Designing a Minibinder for a Phage Tail Terminator

How does a small protein hold on to a surface that is both acidic and greasy? The target here is a tail terminator from Alphaproteobacteria, a type of protein that caps the end of a phage tail. Its binding site mixes glutamates and aspartates with patches of leucine, isoleucine, proline and alanine. A binder needs positive charge for the first group and snug nonpolar contact for the second, without spoiling one to serve the other. No laboratory measurements stand behind this account: the structures and the binding outcomes are all computed predictions.

Target sequence: MPSTRERVLQAVADLLKTALPQAAHSRNEVKPQIIPAGGFVNVDDGDPGEPEVTLNPTTYIFSHEIPVEVAANGTRSLSAEARLDAMLQAIGTAVAADRTLGGLCDYLLVSAATTEPLTAEGAPVSRAALIGITAVYGTPDPLN
Starting binder, 63 residues: MREKRRKRRKKRRKLVKKLWKELVKEAREKNKKNGDETVFPFLFRRAYKKAKEIMKKEEKKQQ

Folding the sequences together gives this model.
Amino acid sequence: MPSTRERVLQAVADLLKTALPQAAHSRNEVKPQIIPAGGFVNVDDGDPGEPEVTLNPTTYIFSHEIPVEVAANGTRSLSAEARLDAMLQAIGTAVAADRTLGGLCDYLLVSAATTEPLTAEGAPVSRAALIGITAVYGTPDPLN
Amino acid sequence: MREKRRKRRKKRRKLVKKLWKELVKEAREKNKKNGDETVFPFLFRRAYKKAKEIMKKEEKKQQ
Repeated sequence: MPSTRERVLQAVADLLKTALPQAAHSRNEVKPQIIPAGGFVNVDDGDPGEPEVTLNPTTYIFSHEIPVEVAANGTRSLSAEARLDAMLQAIGTAVAADRTLGGLCDYLLVSAATTEPLTAEGAPVSRAALIGITAVYGTPDPLN
Repeated sequence: MREKRRKRRKKRRKLVKKLWKELVKEAREKNKKNGDETVFPFLFRRAYKKAKEIMKKEEKKQQ
């Protein structure tokens, strides 16, 4: 059975796949990719950081920020801004509908998006965003 | 200790966002050279690693 950390990461990736089924999805991707028509979403494992420790019983509580990169192309009918905004709204709605990942974590938080244009000359206008999904979860074992 | 860790994480997040934006600007320039396709190079890990290096150097200078 995977660690709590790995189960949380898998559940976040699955939540994003369900929210954005037309997008391409990757995890820890670092190789350049053509932006497909449905956009793309990349989930990075991030850094769980140092836990807070509580006692009776001993519990390690992580605030684990999970970075998510999102990109969209514009079309003739919808700007890249509008298409990216729709993807971000879908992510926000999906997190709001399942803030505990079915009980895997105490709660999820979503950061504001940082966005930038990524337009190639002669190609459709495109934009990218960086967001963070923070999962707060406790374990009896910091390597779990 | 909690406040110091929270401030350090917040500083790192701000720096990562800044570096991510800079790396996206570089990717735009590469996309101009690609011509007819837009490529996204997935820049978070590079931005994060660079942010950590910068913060470590700043912490050493304050010792």

The starting binder has two helices joined by a loop. Along helix 1, the binder's Arg2, Arg5, Arg13 and Arg28 face the target's Glu52, Glu50, Glu65 and Glu116, while its Trp20 reaches Glu69, Ala128 and Leu130. The binder's loop, residues 37 to 43, runs beside the target's Gln33 and Ile35, and its Phe44, Arg45 and Tyr48 add contacts from the start of helix 2. Each variant below is compared with the parent, meaning the best design so far.

Q: What does K17R/R28L do? In the parent, binder Lys17 only grazes the target's Thr114. Binder Arg28 forms a salt bridge with Glu116, hydrogen-bonds to the backbone of Pro117 and lies against Pro117 and Leu118.

A: The variant comes out behind in the prediction, so the parent stays. Arg17 gains hydrogen bonds to the target's Ser111 and Thr114 and to the backbone of Ala112 and Leu130. Leu28 rests on Pro117, Leu118 and Thr119 but cannot replace the lost charge pairing, which may be the cost.

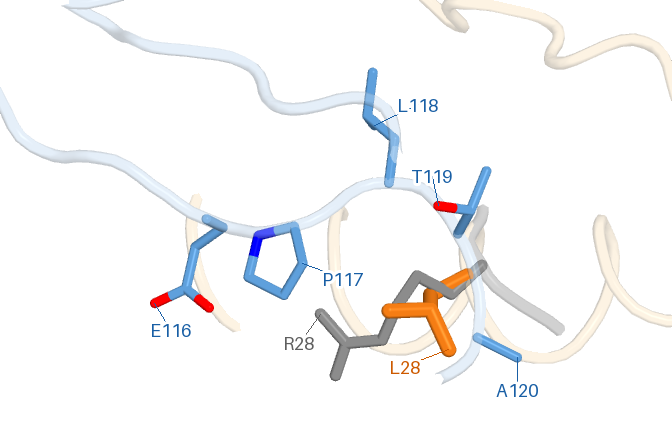
R28L in orange over the old arginine in gray, with the target's Glu116, Pro117, Leu118, Thr119 and Ala120 in blue. Here and below, any dashes link polar atoms that lie close in one sampled model; the discussion ignores those that don't recur across predictions.

Q: What if the same parent takes K17R/R28V/T38G/F40I? Binder Thr38 pairs backbone to backbone with the target's Ile35 and its side chain touches Ile35, Leu118 and Ser126. Binder Phe40 pairs the same way with Gln33 and covers Ile35, Glu69, Leu118 and Ala128.

A: This one comes out ahead in the prediction and becomes the parent, all four edits included. Val28 sits on the target's Leu118, Thr119 and Ala120, and binder Lys21 now forms a salt bridge with Glu116. Both backbone pairings survive, and Ile40 nestles against Gln33, Ile35, Phe40 and Ala71. Compact nonpolar side chains may suit this greasy stretch, though the four edits cannot be separated.

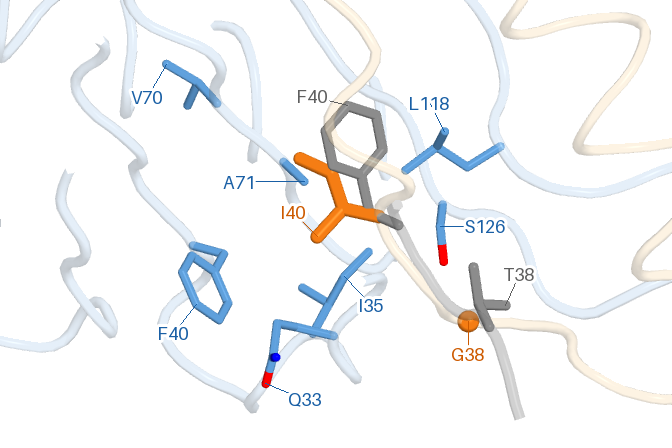
F40I and T38G near the target's Gln33, Ile35, Phe40, Val70, Ala71, Leu118 and Ser126.

Q: How does E37V/F44L fare? Binder Glu37 just reaches the target's Ala123 and Pro124. Binder Phe44 covers Asp44, Pro67 and Leu130, and its backbone hydrogen-bonds to Glu69.

A: It comes out behind in the prediction, and neither edit is kept. Val37 touches Pro124, and Leu44 holds the old contacts while adding Val68 and Glu69. Elsewhere, binder Arg17 loses its hydrogen bonds to the target's Ser111 and Thr114, which may matter more than the small gains.

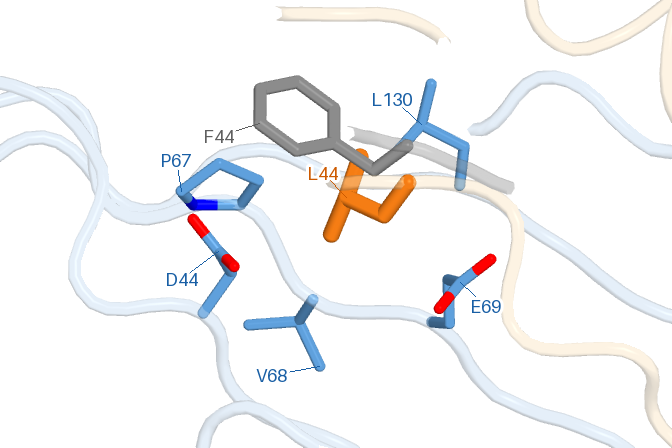
F44L beside the target's Asp44, Pro67, Val68, Glu69 and Leu130.

Q: And K25Y/G38L? Binder Lys25 lies along the target's Glu116, while Gly38 offers only its backbone pairing with Ile35.

A: Here the variant comes out far behind in the prediction, and the parent is unchanged. Leu38 keeps the pairing and adds contact with the target's Asn73, Pro124 and Ser126, yet Tyr25 has no lasting contact at all. Losing a positive charge near Glu116 is a likely part of the problem, but G38L may share the blame.

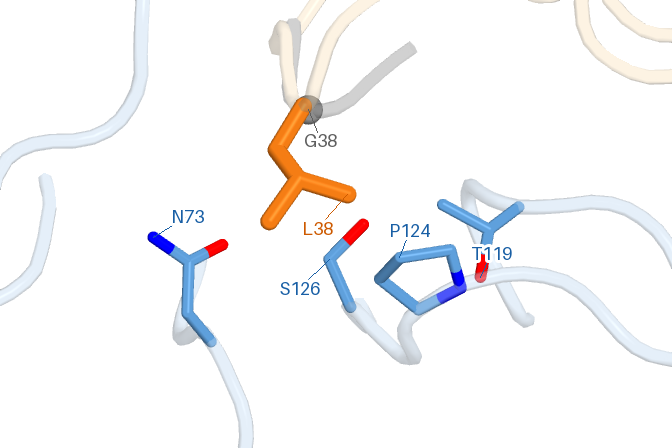
G38L beside the target's Asn73, Thr119, Pro124 and Ser126.

Q: What follows from D36E/F44Y? Binder Asp36 has no lasting target contact; Phe44 has the contacts described above.

A: In the prediction, this variant comes out ahead, and both edits join the parent. Glu36 still touches nothing. Tyr44 keeps the contacts with the target's Asp44, Pro67 and Leu130, along with the backbone hydrogen bond, and now also rests on Glu69. A ring with a polar end plausibly suits a spot where nonpolar and acidic residues meet.

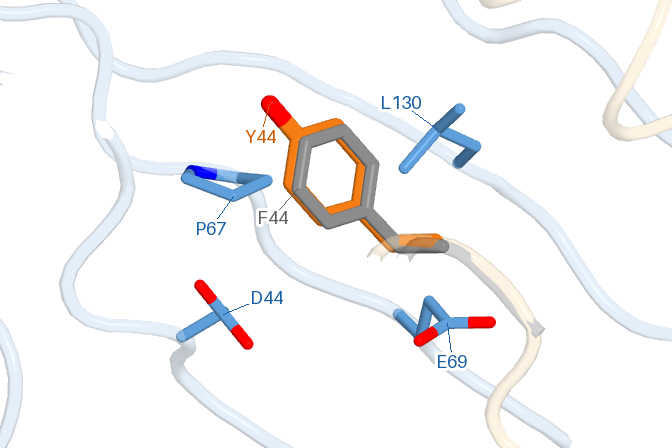
F44Y beside the target's Asp44, Pro67, Glu69 and Leu130.

Q: What does E37S/L43P change? Binder Glu37 grazes the target's Ala123 and Pro124, and Leu43 hydrogen-bonds to Glu69 through its backbone.

A: The result comes out ahead in the prediction, and both edits are carried forward. Ser37 has no steady contact, and Pro43 only brushes Glu69, without the hydrogen bond. Meanwhile binder Lys25 takes over the salt bridge with Glu116 from Lys21, and Ile40 reaches Leu118. These contacts do not show which edit helps, or why.

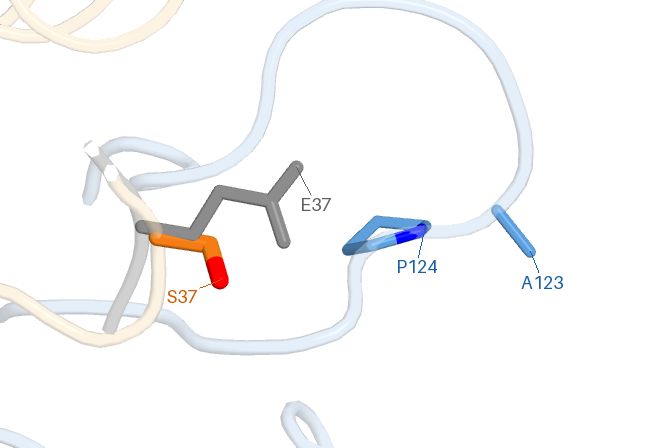
E37S near the target's Ala123 and Pro124.

Q: Does K11Q/K25R matter? Binder Lys11 touches nothing on the target, whereas Lys25 both lies against Glu116 and forms a salt bridge with it.

A: The variant comes out level with the parent in the prediction, and the parent stays. Gln11 remains free of contact, and Arg25 repeats what Lys25 did. One positive side chain seems to serve as well as the other here.

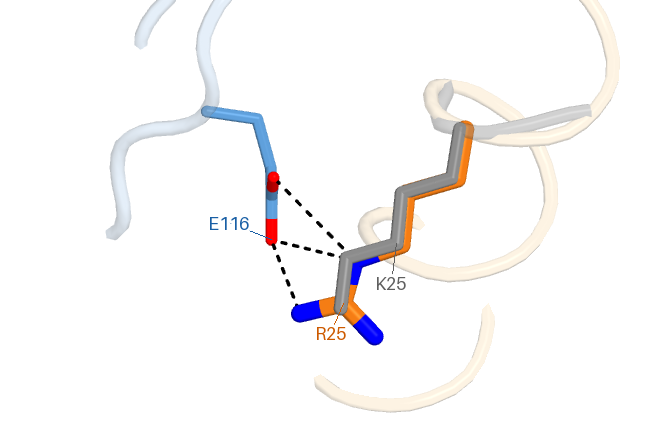
K25R facing the target's Glu116.

Q: What about R13Y/K21V/I40Q/F42W? Binder Arg13 forms a salt bridge with the target's Glu65, and Lys21 touches Thr114 and Glu116. Ile40 sits among Gln33, Ile35, Phe40, Ala71 and Leu118, while Phe42 covers Glu29, Val30, Gln33, Phe40, Asn42 and Glu69.

A: It comes out behind in the prediction, with none of the four kept. Tyr13 turns to the target's Ser111, Val21 keeps only Glu116, and Gln40 keeps only Ala71 and Leu118 beside its backbone pairing. Trp42 does gain Lys31, including a hydrogen bond to its backbone. Even so, the salt bridges to Glu65 and Glu116 disappear, a probable cost on an acidic surface.

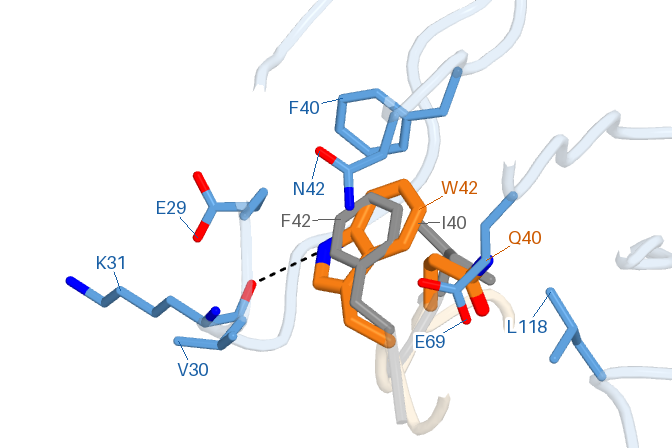
F42W and I40Q near the target's Glu29, Val30, Lys31, Phe40, Asn42, Glu69 and Leu118.

Q: Can both neighboring lysines become arginine, as K21R/K25R? Binder Lys21 touches the target's Thr114 and Glu116, and Lys25 holds Glu116 by a salt bridge.

A: No real difference appears: the variant comes out level in the prediction, and the parent stays. Arg21 adds its own salt bridge with Glu116 and Arg25 keeps the existing one. Since Glu116 is already paired, a second partner may add little.

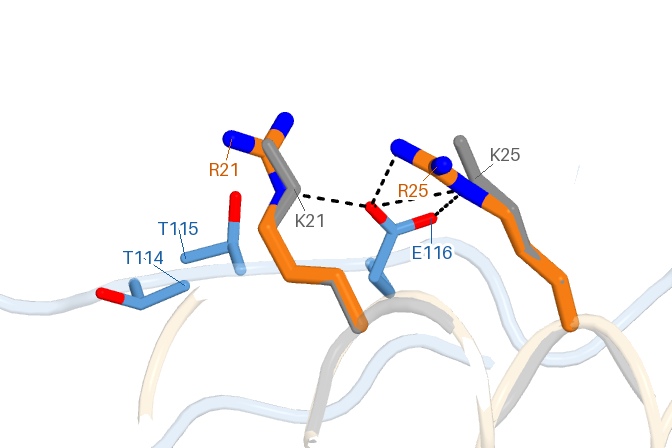
K21R and K25R near the target's Thr114, Thr115 and Glu116.

Q: What does K25R/K56R do? Binder Lys25 pairs with the target's Glu116; Lys56, on helix 2, touches nothing there.

A: Again the prediction comes out level, and the parent is unchanged. Arg25 keeps the pairing, Lys21 gains one too, and Arg56 stays out of contact. Both edits preserve charge, which fits the lack of change.

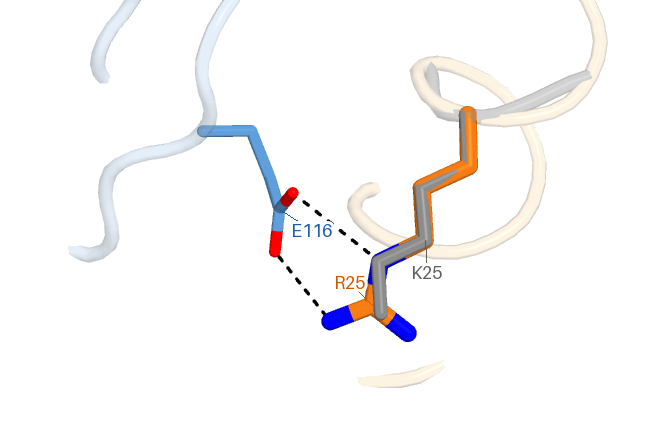
K25R facing the target's Glu116.

Q: How does R5E/K25R/G35E/F42L behave? Binder Arg5 forms a salt bridge with the target's Glu52, and Lys25 does so with Glu116. Gly35 touches nothing, and Phe42 has the broad contacts listed earlier.

A: It comes out far behind in the prediction, and the parent stays. The model settles on no reliable bound arrangement, so there are no new contacts to read. Added negative charge and a lost aromatic ring are both plausible causes.

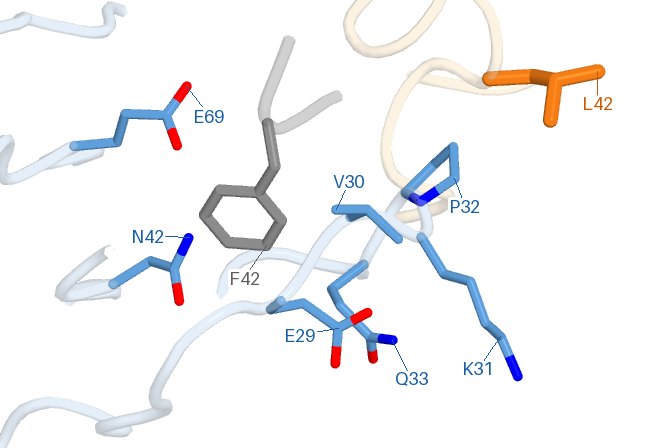
F42L laid onto the earlier design's pose, near the target's Glu29, Val30, Lys31, Pro32, Gln33, Asn42 and Glu69.

Q: And R5E/K25R/K32G/M55Q? Binder Arg5 and Lys25 hold the target's Glu52 and Glu116, Lys32 rests on Ala120, and Met55 touches nothing.

A: This variant comes out level in the prediction, and the parent remains. Glu5 loses its contact and Gly32 merely skims Ala120, but binder Arg9 and Arg12 form salt bridges with the target's Glu65 and Asp47, perhaps compensating. R5E and K25R are thus tolerated together, which shifts suspicion for the previous failure toward G35E, F42L or their combination.

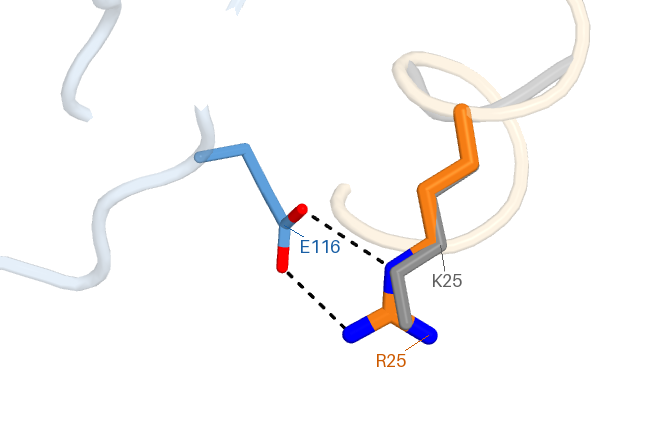
K25R facing the target's Glu116.

Q: What becomes of R17S/W20L/V28M/F42D? Binder Arg17 hydrogen-bonds to the target's Ser111 and to the backbone of Ala112. Trp20 hydrogen-bonds to Glu69 and covers Thr114, Glu116, Ala128, Ala129 and Leu130. Val28 sits on Leu118, Thr119 and Ala120, and Phe42 spans Glu29 to Glu69.

A: The variant comes out far behind in the prediction, with no dependable bound arrangement, and the parent stays. Two aromatic rings are gone and an aspartate now faces acidic neighbors, either of which could hurt; the edits cannot be told apart.

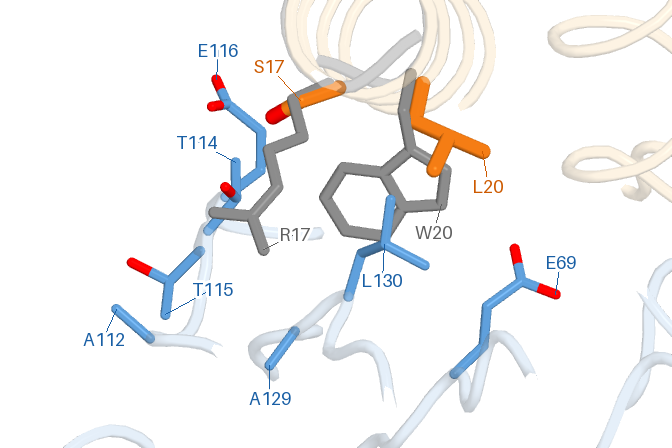
W20L and R17S laid onto the earlier design's pose, near the target's Glu69, Ala112, Thr114, Thr115, Glu116, Ala129 and Leu130.

Q: What does R9D/V24P/K32E/V39S do? Binder Arg9 grazes the target's Glu50 and Ser63, Val24 touches Glu116, Lys32 rests on Ala120, and Val39 on Pro32.

A: It comes out far behind in the prediction, and all four edits are dropped. Asp9 has no steady contact and Pro24 shifts to Leu118, while Glu32 and Ser39 keep their old neighbors. Binder Arg17 loses its hydrogen bonds. Proline tends to disrupt a helix, so V24P is a natural suspect, though the added acids may contribute.

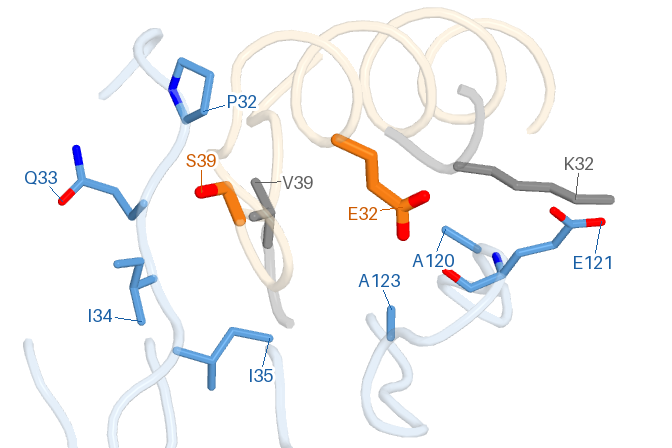
V39S and K32E near the target's Pro32, Gln33, Ile34, Ile35, Ala120, Glu121 and Ala123.

Q: Does K21R/Q62E shift anything? Binder Lys21 touches the target's Thr114 and Glu116, and Gln62 touches nothing.

A: The two designs come out level in the prediction, so the parent stays. Arg21 stays on Thr114 and forms a salt bridge with Glu116, while Glu62 remains out of contact. Position 21 apparently accepts either positive residue.

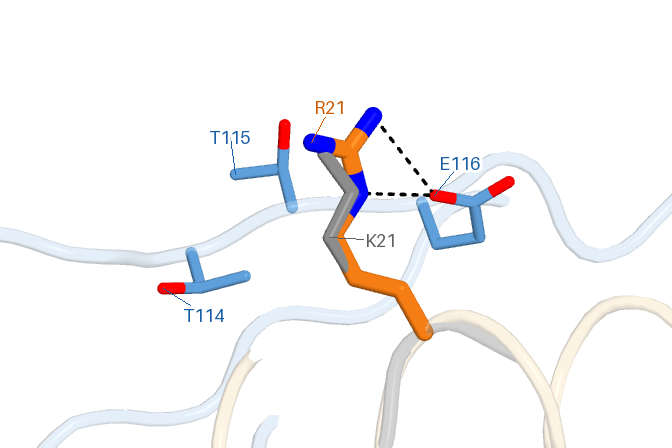
K21R near the target's Thr114, Thr115 and Glu116.

Q: What of K25R/K57E? Binder Lys25 pairs with the target's Glu116, and Lys57 is out of reach.

A: The prediction comes out level once more, leaving the parent in place. Arg25 keeps the pairing, and Glu57 touches nothing, so reversing its charge there seems to matter little.

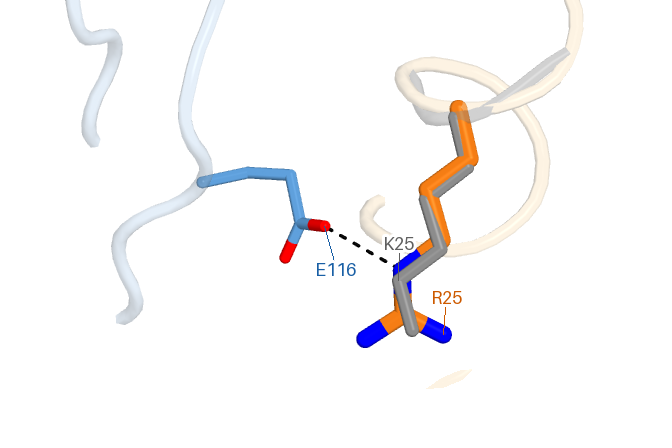
K25R facing the target's Glu116.

Q: And K11Q/K50M, where neither binder lysine touches the target?

A: This too comes out level in the prediction, and the parent stays. Gln11 and Met50 make no contact either. Binder Ile40 loses its touch on the target's Gln33 and Leu118, which the contacts at the edited positions do not explain.

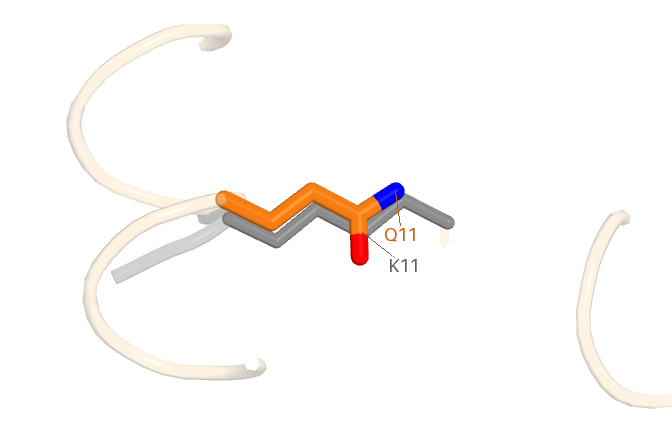
K11Q, with no target residue close enough to be drawn.

Q: What does K25R/K32A do? Binder Lys25 pairs with the target's Glu116, and Lys32 rests on Ala120.

A: It comes out level in the prediction, and the parent is kept. Arg25 holds Glu116, joined by Lys21, while Ala32 only skims Ala120. The long side chain at 32 seems dispensable.

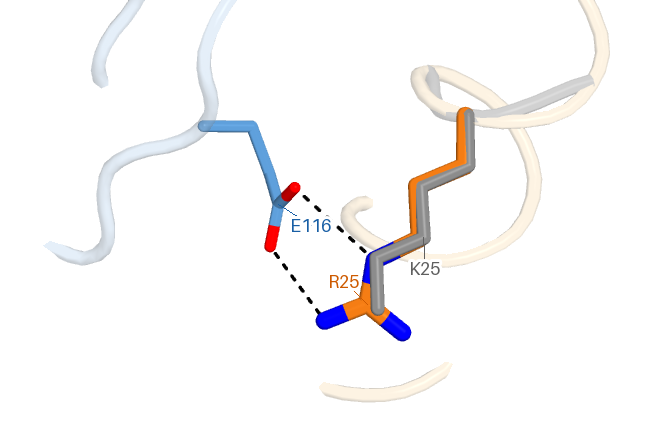
K25R facing the target's Glu116.

The best design overall is therefore the parent that took in E37S/L43P. It carries K17R/R28V/D36E/E37S/T38G/F40I/L43P/F44Y and comes out far ahead of the starting binder in the prediction.

Final binder: MREKRRKRRKKRRKLVRKLWKELVKEAVEKNKKNGESGVIPFPYRRAYKKAKEIMKKEEKKQQ

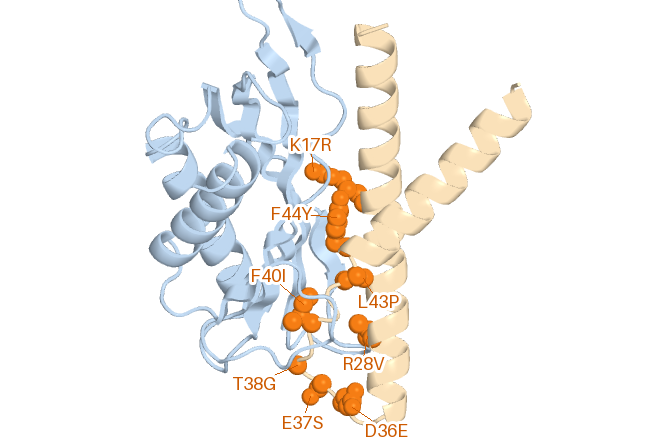
The whole final complex, target pale blue and binder pale orange, with the side chains that differ from the start as orange spheres.

Q: What does this target want from a binder?

A: The predictions favor positive charge along helix 1. Lysine and arginine serve equally well at 25, and apparently at 21, opposite the target's Glu116; Arg13 answers Glu65. Variants that replace these with uncharged residues fall behind, always alongside other edits. Arg5 looks less critical, since glutamate is tolerated there in one combination.

Aromatic residues appear valuable at 20, 42 and 44. Trp20 and Phe42 change only in losing variants, and even tryptophan at 42 brings no gain in its combination. At 44, tyrosine belongs to a winning pair and leucine to a losing one. In the final design, Val28 and Ile40 fill nonpolar patches, and Gly38 keeps its backbone pairing without a side chain. Leucine at 28 or 38 and glutamine at 40 all appear in losing variants, but none is tested alone.

Best avoided are proline within helix 1 and extra acids facing the target, though both warnings come from bundled edits. Position 32 accepts glycine or alanine, and positions that never touch the target, such as 11, 56, 57 and 62, tolerate change with little predicted effect on binding.